# A nanobody against an ArsR family regulator

A phenylalanine projects from a helix of the target, an ArsR family transcriptional regulator from Methanosarcinaceae, and all three binding loops (CDRs) of the starting nanobody meet it.

Target sequence: MTEGIDELDAYFAQREEPSEERTVKQEHIMMEKIAINPARRKILRIVGIYGKSPEQLKEESELSDFFFKYHMDLLLGENILKLEEGTYRLTKIGIGMHDSVC

Starting nanobody: EVQLVESGGGLVQPGGSLRLSCAASGRTIDNYYMAWYRQAPGKGRELVAGIIDEEYTKYADSVKGRFTISRDNAKNTLYLQMNSLRPEDTAVYYCAALNIDDVVTGGFKPDSFDYWGQGTLVTVSS

The two are predicted to dock like this:
């Protein structure tokens, strides 16, 4: 599996319109904050390399609807997870993060 | 360590309004789920409202449409705007904080929270 740091570096190199409020260092710090949270790490572990249905992921996460939505919105919004044909899967960035924290 | 101090409680007539504040110190509350709980005499503490940020809020059914939770991270302060107050809103109101990085199953039980304030009394009476 590709190391997570390499995938994060590739992600930042491919951005066409970097945020004027975010440098590469700031993006790295943000991704580290995302990865340190135990609930988000558990979600990444459950999804794994094979993916997981929304219903099963919710059940296995053991999170309330409120916190599940919060964490999923963050992971989807930062392109760490994707929903592909009814299945949550790790993106390339997500694979990198999963390998570095799980 | 986070210290939480509530203020703004008092006596108000039915239909009135109050705004509660919870000043936090020791650490910034940026990474905390913040909540208001209340406890009427002889009852357990119940969730009134919770907030991560302005897009992620939760309210007890009994207060929806009447109460608004908000936070100002620059002032390290949590607020509860209480409108259309009723006698059944009479309680001691507590501010609580839970680090979002902690594993949370269920998420809203009082014993899940790391820090609590001492409470501020709200009395709604004619």
């Amino acid at each position: 599996m590709t190391e997570g740091i390499d995938e994060l570096d590739a992600y930042f190199a491919q951005r066409e319109e970097p945020s004027e409020e975010r440098t590469v260092k700031q993006e790295h710090i943000m991704m580290e904050k995302i990865a340190i949270n135990p609930a988000r790490r558990k979600i990444l572990r459950i999804v794994g390399i094979y993916g997981k249905s929304p219903e099963q992921l919710k059940e296995e996460s053991e999170l309330s609807d409120f916190f599940f939505k919060y964490h999923m919105d963050l992971l989807l919004g930062e392109n760490i997870l994707k929903l592909e044909e009814g299945t949550y899967r790790l993106t390339k960035i997500g694979i990198g993060m999963h390998d570095s924290v799980c | 360590e986070v210290q939480l101090v509530e203020s703004g409680g008092g006596l108000v007539q039915p239909g009135g309004s109050l705004r509660l504040s919870c000043a936090a110190s020791g650490r910034t509350i940026d990474n905390y789920y913040m909540a208001w709980y209340r406890q009427a005499p002889g009852k357990g503490r119940e969730l009134v409202a919770g907030i991560i940020d302005e897009e992620y809020t939760k309210y007890a059914d009994s207060v929806k449409g009447r109460f608004t939770i908000s936070r100002d991270n620059a002032k390290n302060t949590l607020y509860l705007q209480m409108n259309s107050l009723r006698p059944e809103d009479t309680a001691v109101y507590y501010c609580a904080a839970l680090n979002i990085d902690d594993v949370v199953t269920g998420g809203f039980k009082p014993d899940s929270f790391d820090y609590w304030g001492q409470g501020t009394l709200v009395t709604v009476s004619s």

That residue is the target's F66, with F67 and Y70 nearby. All structures and binding outcomes here are computed, not measured. Numbering runs sequentially along each chain, without an antibody scheme. Mutations are always in the binder, and each trial is compared with the current lead, initially the starting nanobody.

## CDR2 and CDR3 on the aromatic helix

Problem 1. Binder I52 lies against target F66, F67 and Y70, while T57 grazes F66. True or false: I52M with T57V would cost some predicted binding.

Solution. True, predicted binding is lost. No reliable pose emerges, so contacts cannot show which mutation is responsible.

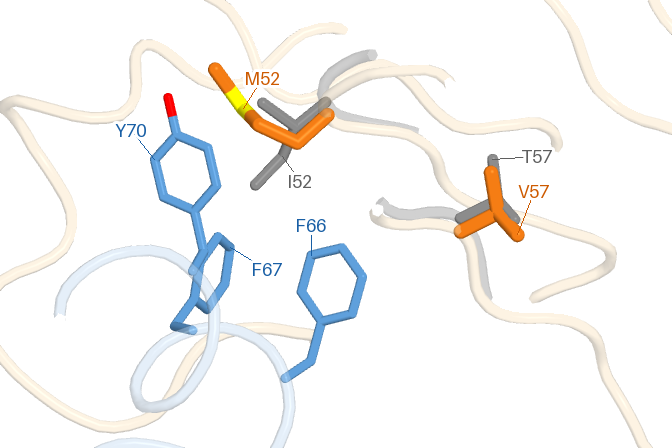
I52M and T57V, with old side chains gray, new ones orange, and target F66, F67 and Y70 blue. These views use one predicted model apiece and draw its polar contacts as dashes; the text goes by what most predictions agree on, which may be fewer bonds.

Problem 2. Binder Y56 rests on target F66 and Y70 and hydrogen-bonds to D73. Binder D101 bonds to target N37, and F108 covers target S64, F66 and F67. If we introduce Y56N, D101T and F108L, should we expect improvement?

Solution. No, expect a steep decline. The binder's placement becomes uncertain, but removing two aromatic rings plausibly sacrifices packing.

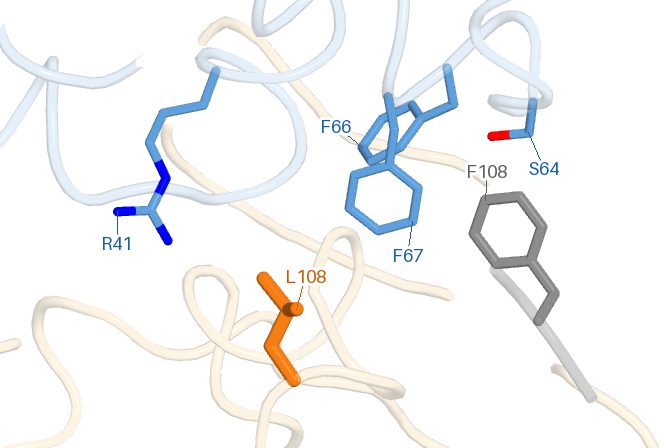
F108L laid onto the earlier pose, near target R41, S64, F66 and F67.

Problem 3. Binder Y56 and T57 face the target's aromatic helix, and T105 leans on target E62. Does combining Y56H, T57I and T105N favour binding or disfavour it?

Solution. It strongly disfavours predicted binding in this background, leaving no dependable structure to explain why.

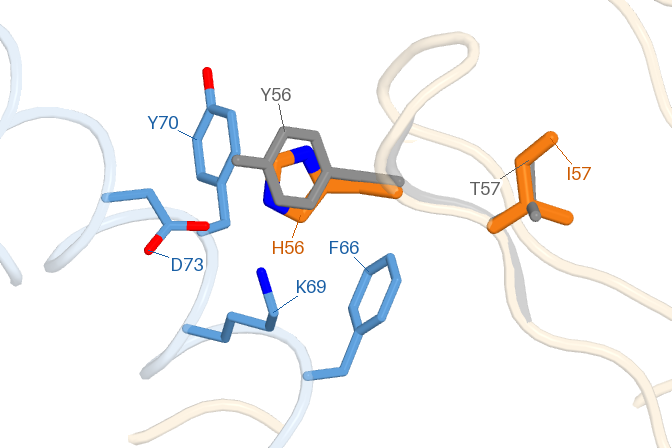
Y56H and T57I laid onto the earlier pose, near target F66, K69, Y70 and D73.

## The margins of the interface

Problem 4. Binder E55 and L98 make no consistent target contact. Does the E55R, L98V variant represent an improvement?

Solution. Yes, a predicted improvement, and it becomes the current lead. Neither new residue steadily touches the target, but binder Y56 now reaches target K69, and I100 reaches target F67. The effect may be indirect, through loop shape or charge.

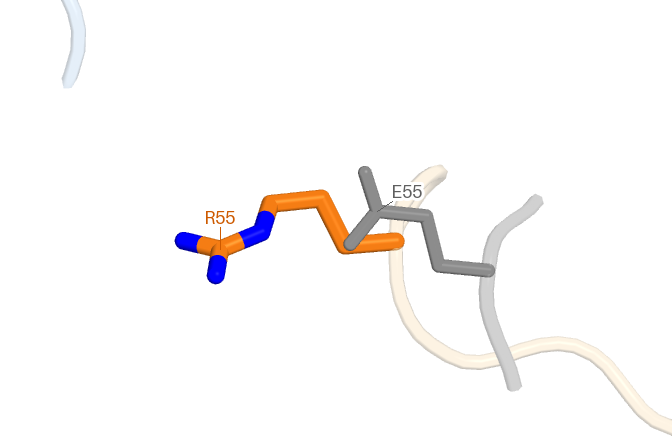
E55R, with no target residue close enough to draw.

## Loops around the phenylalanine pair

Problem 5. Binder I52 sits in the target's aromatic cluster, D53 brushes target Y70, and K58 lies on target F66. What happens to affinity with I52L, D53L and K58V?

Solution. Predicted affinity falls sharply, and the pose is unresolved. All three replacements are hydrophobic, suggesting that greasiness alone does not satisfy this surface.

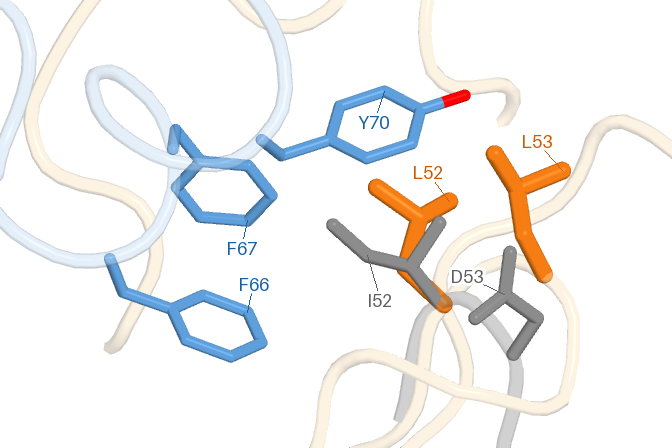
I52L and D53L laid onto the earlier pose, near target F66, F67 and Y70.

Problem 6. Binder T57 grazes target F66, G106 skims target E62, S64 and F67, and F108 covers target S64 and both phenylalanines. True or false: T57W, G106S and F108M would cost binding.

Solution. True, much predicted binding is lost. W57 still only grazes F66, and S106 gains a backbone hydrogen bond to S64. M108 keeps both phenylalanines but loses S64, while binder Y56 leaves target K69. Lost packing may outweigh the new bond.

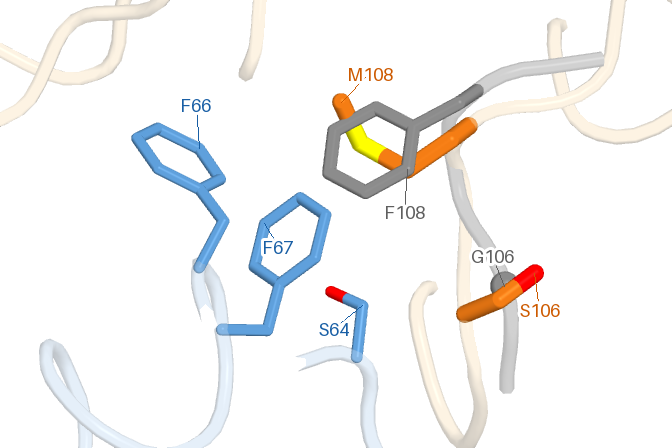
F108M and G106S beside target S64, F66 and F67.

Problem 7. Binder I52 and I100 both contact target F67 and Y70, and G107 lightly touches F67. Should we expect I52M, I100Y and G107Y to improve the binder?

Solution. No, expect a large decline. Two added tyrosines might crowd F67, though no trustworthy pose confirms this.

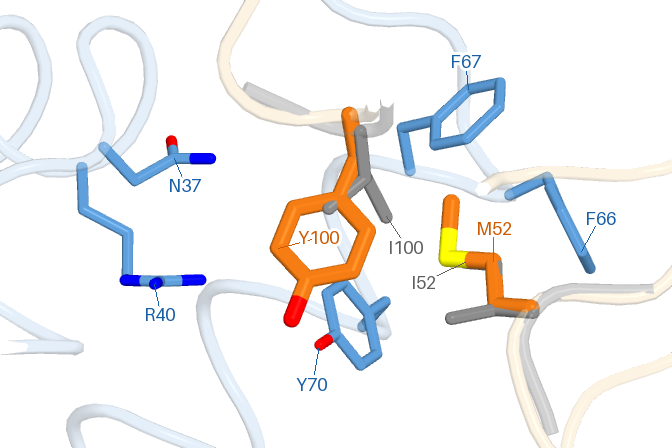
I52M and I100Y laid onto the earlier pose, near target N37, R40, F66, F67 and Y70.

Problem 8. Binder I52 and F108 press on the target's phenylalanine pair, with T57 at its edge. Do I52Y, T57L and F108S favour binding or disfavour it?

Solution. They heavily disfavour it in the prediction. Placement is uncertain, but enlarging one packing residue while shrinking another probably spoils the fit.

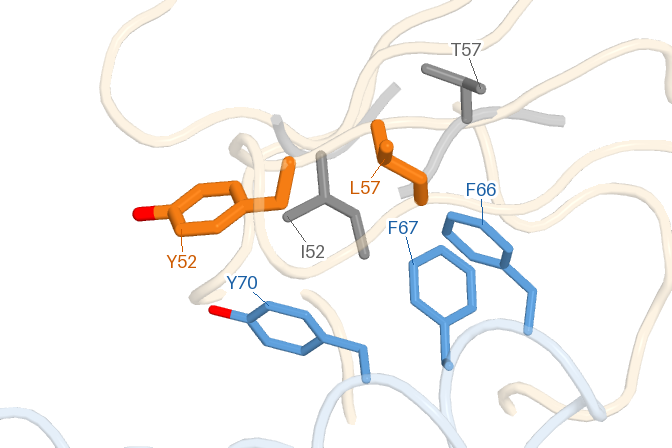
I52Y and T57L beside target F66, F67 and Y70.

## The target's E62–S64 loop and adjoining helix

Problem 9. Binder Y56 spans target F66, K69, Y70 and D73, while T105 and G106 sit by target E62. Does the Y56M, T105H, G106V variant represent an improvement?

Solution. No, a large predicted regression, with no settled pose. Methionine cannot replace tyrosine's hydrogen bond to D73, which may contribute.

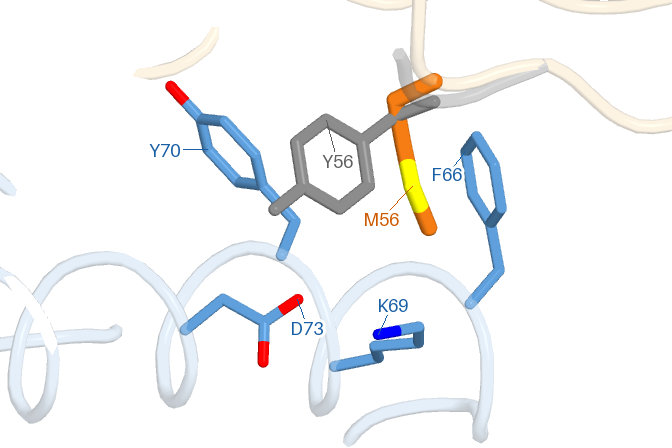
Y56M laid onto the earlier pose, near target F66, K69, Y70 and D73.

Problem 10. Binder D30 has no steady partner, T105 leans on target E62, and G106 skims the same loop. What happens to affinity with D30S, T105P and G106D?

Solution. Modelled affinity falls, and the binder shifts. S30 brushes target D9, P105 only skims target E62, L63, S64 and F67, and D106 makes no lasting contact. Proline's rigidity or an acid near E62 could be responsible.

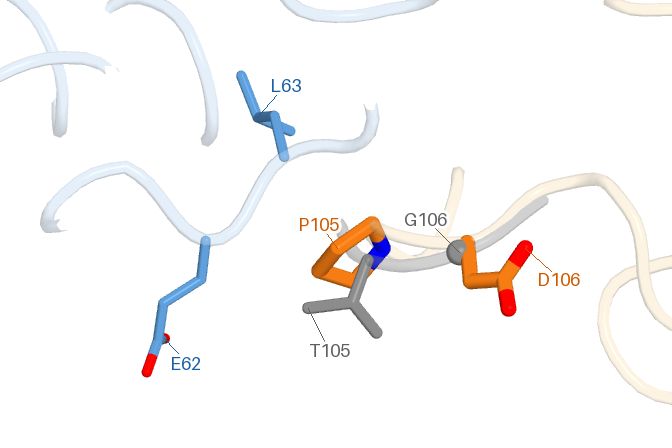
T105P and G106D near target E62 and L63, with the old binder laid onto the new pose.

Problem 11. Binder Y56 still bonds to target D73, T57 grazes target F66, and T105 meets target E62. True or false: Y56H, T57I and T105N would cost binding now that R55 and V98 are present.

Solution. False; the variant gains predicted binding and becomes the current lead. H56 keeps tyrosine's packing partners and the D73 bond, as suits a polar aromatic ring. I57 grazes F66, and N105 brushes target E62 and F67. These same mutations fare badly in trial 3, so their value appears to depend on the background.

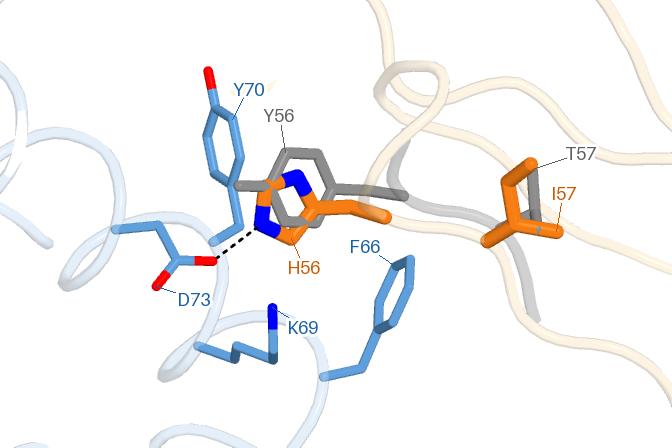
Y56H and T57I beside target F66, K69, Y70 and D73.

## CDR1 and its neighbouring loops

Problem 12. Binder Y33 rests on target F66 and F67, and H56 bonds to target D73. If we introduce Y33P and H56Y, should we expect improvement?

Solution. No, expect a severe decline, with no reliable pose. Tyrosine fits position 56 in earlier leads, so proline distorting CDR1 is the likelier cause, though it is not tested alone.

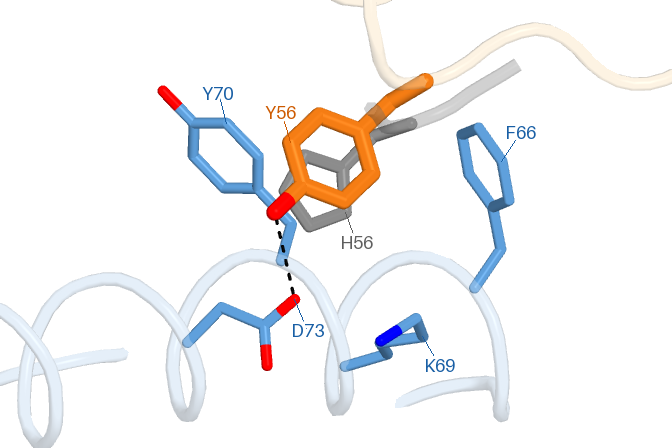
H56Y beside target F66, K69, Y70 and D73.

Problem 13. Binder Y33 contacts both target phenylalanines, N105 brushes target E62 and F67, and S112 has no steady partner. Do Y33L, N105T and S112E favour binding or disfavour it?

Solution. They favour predicted binding, and this variant becomes the current lead. L33 only skims the phenylalanines and binder F108 leaves F67, but T105 and G106 now make backbone hydrogen bonds with target S64. Earlier leads with T105 lack these bonds, so the combination may let CDR3 settle differently.

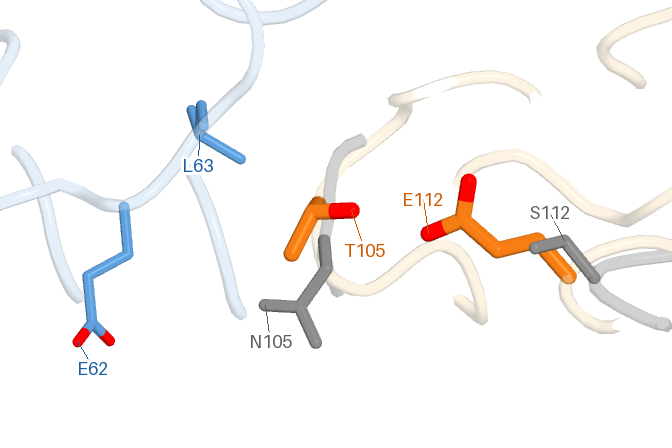
N105T and S112E, with target E62 and L63.

## Contacts around target N37 and S64

Problem 14. Binder D101 hydrogen-bonds to target N37, and G106 to target S64. Does the D101K, G106S variant represent an improvement?

Solution. No, a major computed regression. K101 merely brushes target N37 and P38, and S106 grazes target F67. Both bonds disappear, along with binder I100's backbone bond to N37, probably loosening CDR3.

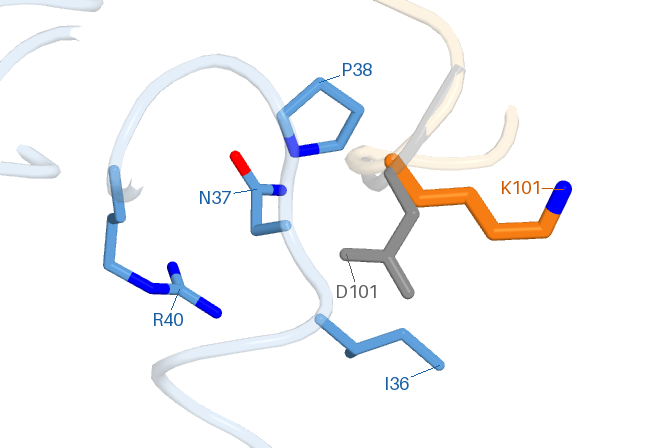
D101K beside target I36, N37, P38 and R40.

Problem 15. Binder K58 lies on target F66, G106 bonds to target S64, and G107 brushes S64. What happens to affinity with K58N, G106E and G107N?

Solution. Predicted affinity falls despite new contacts. N58 keeps F66, N107 grazes target F67, and E106 meets target A39, L63 and F67 and bonds to H71. Binder L33 gains both phenylalanines, and R55 a backbone bond to target K69. However, position 106 loses S64, binder I52 and I100 leave F67, and I100 loses target N37. Those anchors seem to matter more.

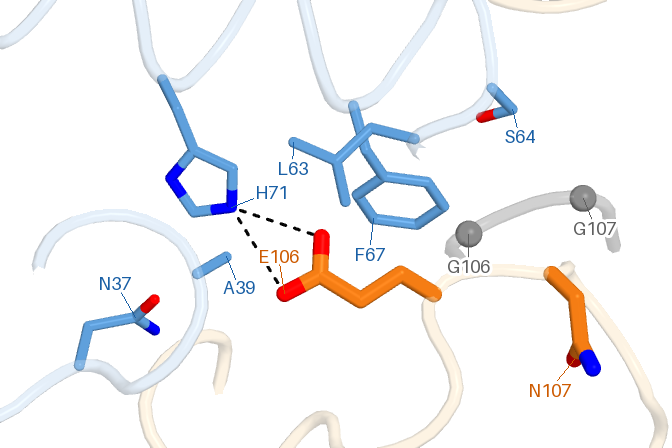
G106E and G107N beside target N37, A39, L63, S64, F67 and H71.

Problem 16. Binder N31 rests on target K33, while I100 bonds to target N37 and contacts F67 and Y70. True or false: N31D with I100W would cost binding.

Solution. True, predicted binding drops greatly. D31 loses K33. W100 keeps F67 and Y70 and adds target H71, and binder L33 gains F67. Yet the N37 bonds vanish, as do a bond from binder T105 to target S64 and binder H56's contact with target K69. The bulky ring may displace CDR3.

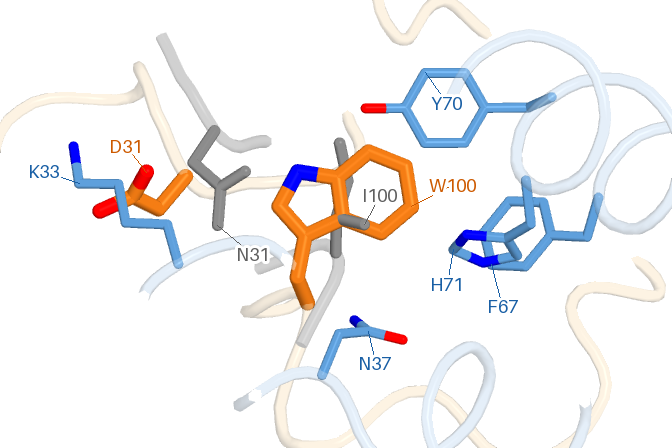
I100W and N31D beside target K33, N37, F67, Y70 and H71.

## The whole interface

The best design comes from trial 13 and carries Y33L, E55R, Y56H, T57I, L98V and S112E. Its predicted binding is far better than the start's, and its interface is confidently modelled.

Final nanobody: EVQLVESGGGLVQPGGSLRLSCAASGRTIDNYLMAWYRQAPGKGRELVAGIIDERHIKYADSVKGRFTISRDNAKNTLYLQMNSLRPEDTAVYYCAAVNIDDVVTGGFKPDEFDYWGQGTLVTVSS

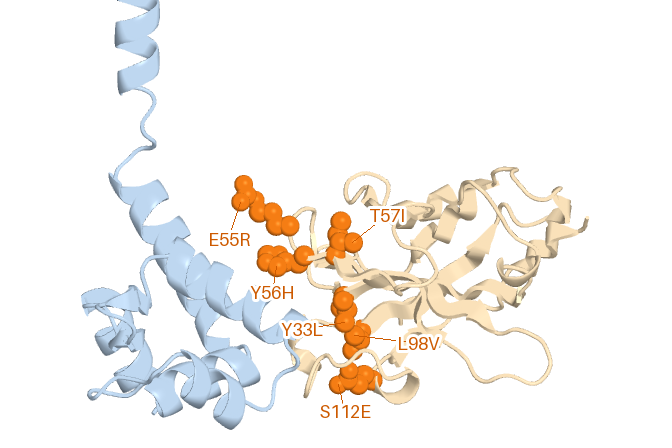
The final complex, with the target pale blue, the binder pale orange, and side chains that differ from the start as orange spheres.

The predictions favour close packing over target F66, F67 and Y70, supplied by binder I52, I100, V103, F108 and the long side chain of K58. At binder position 56, they favour an aromatic ring that can hydrogen-bond to target D73. Around this core, they favour polar anchors: binder D101 and the I100 backbone for target N37, compact T105 and G106 for target S64, and N31 against target K33.

Variants that replace I52 or F108, enlarge I100 or the glycines at 106 and 107, reverse the charge at 101, or put proline at 33 or 105 all fare worse in the predictions. Because those mutations come in groups, each is a caution more than a rule. Above all, the predictions disfavour gaining packing at the expense of the hydrogen bonds to target N37 and S64.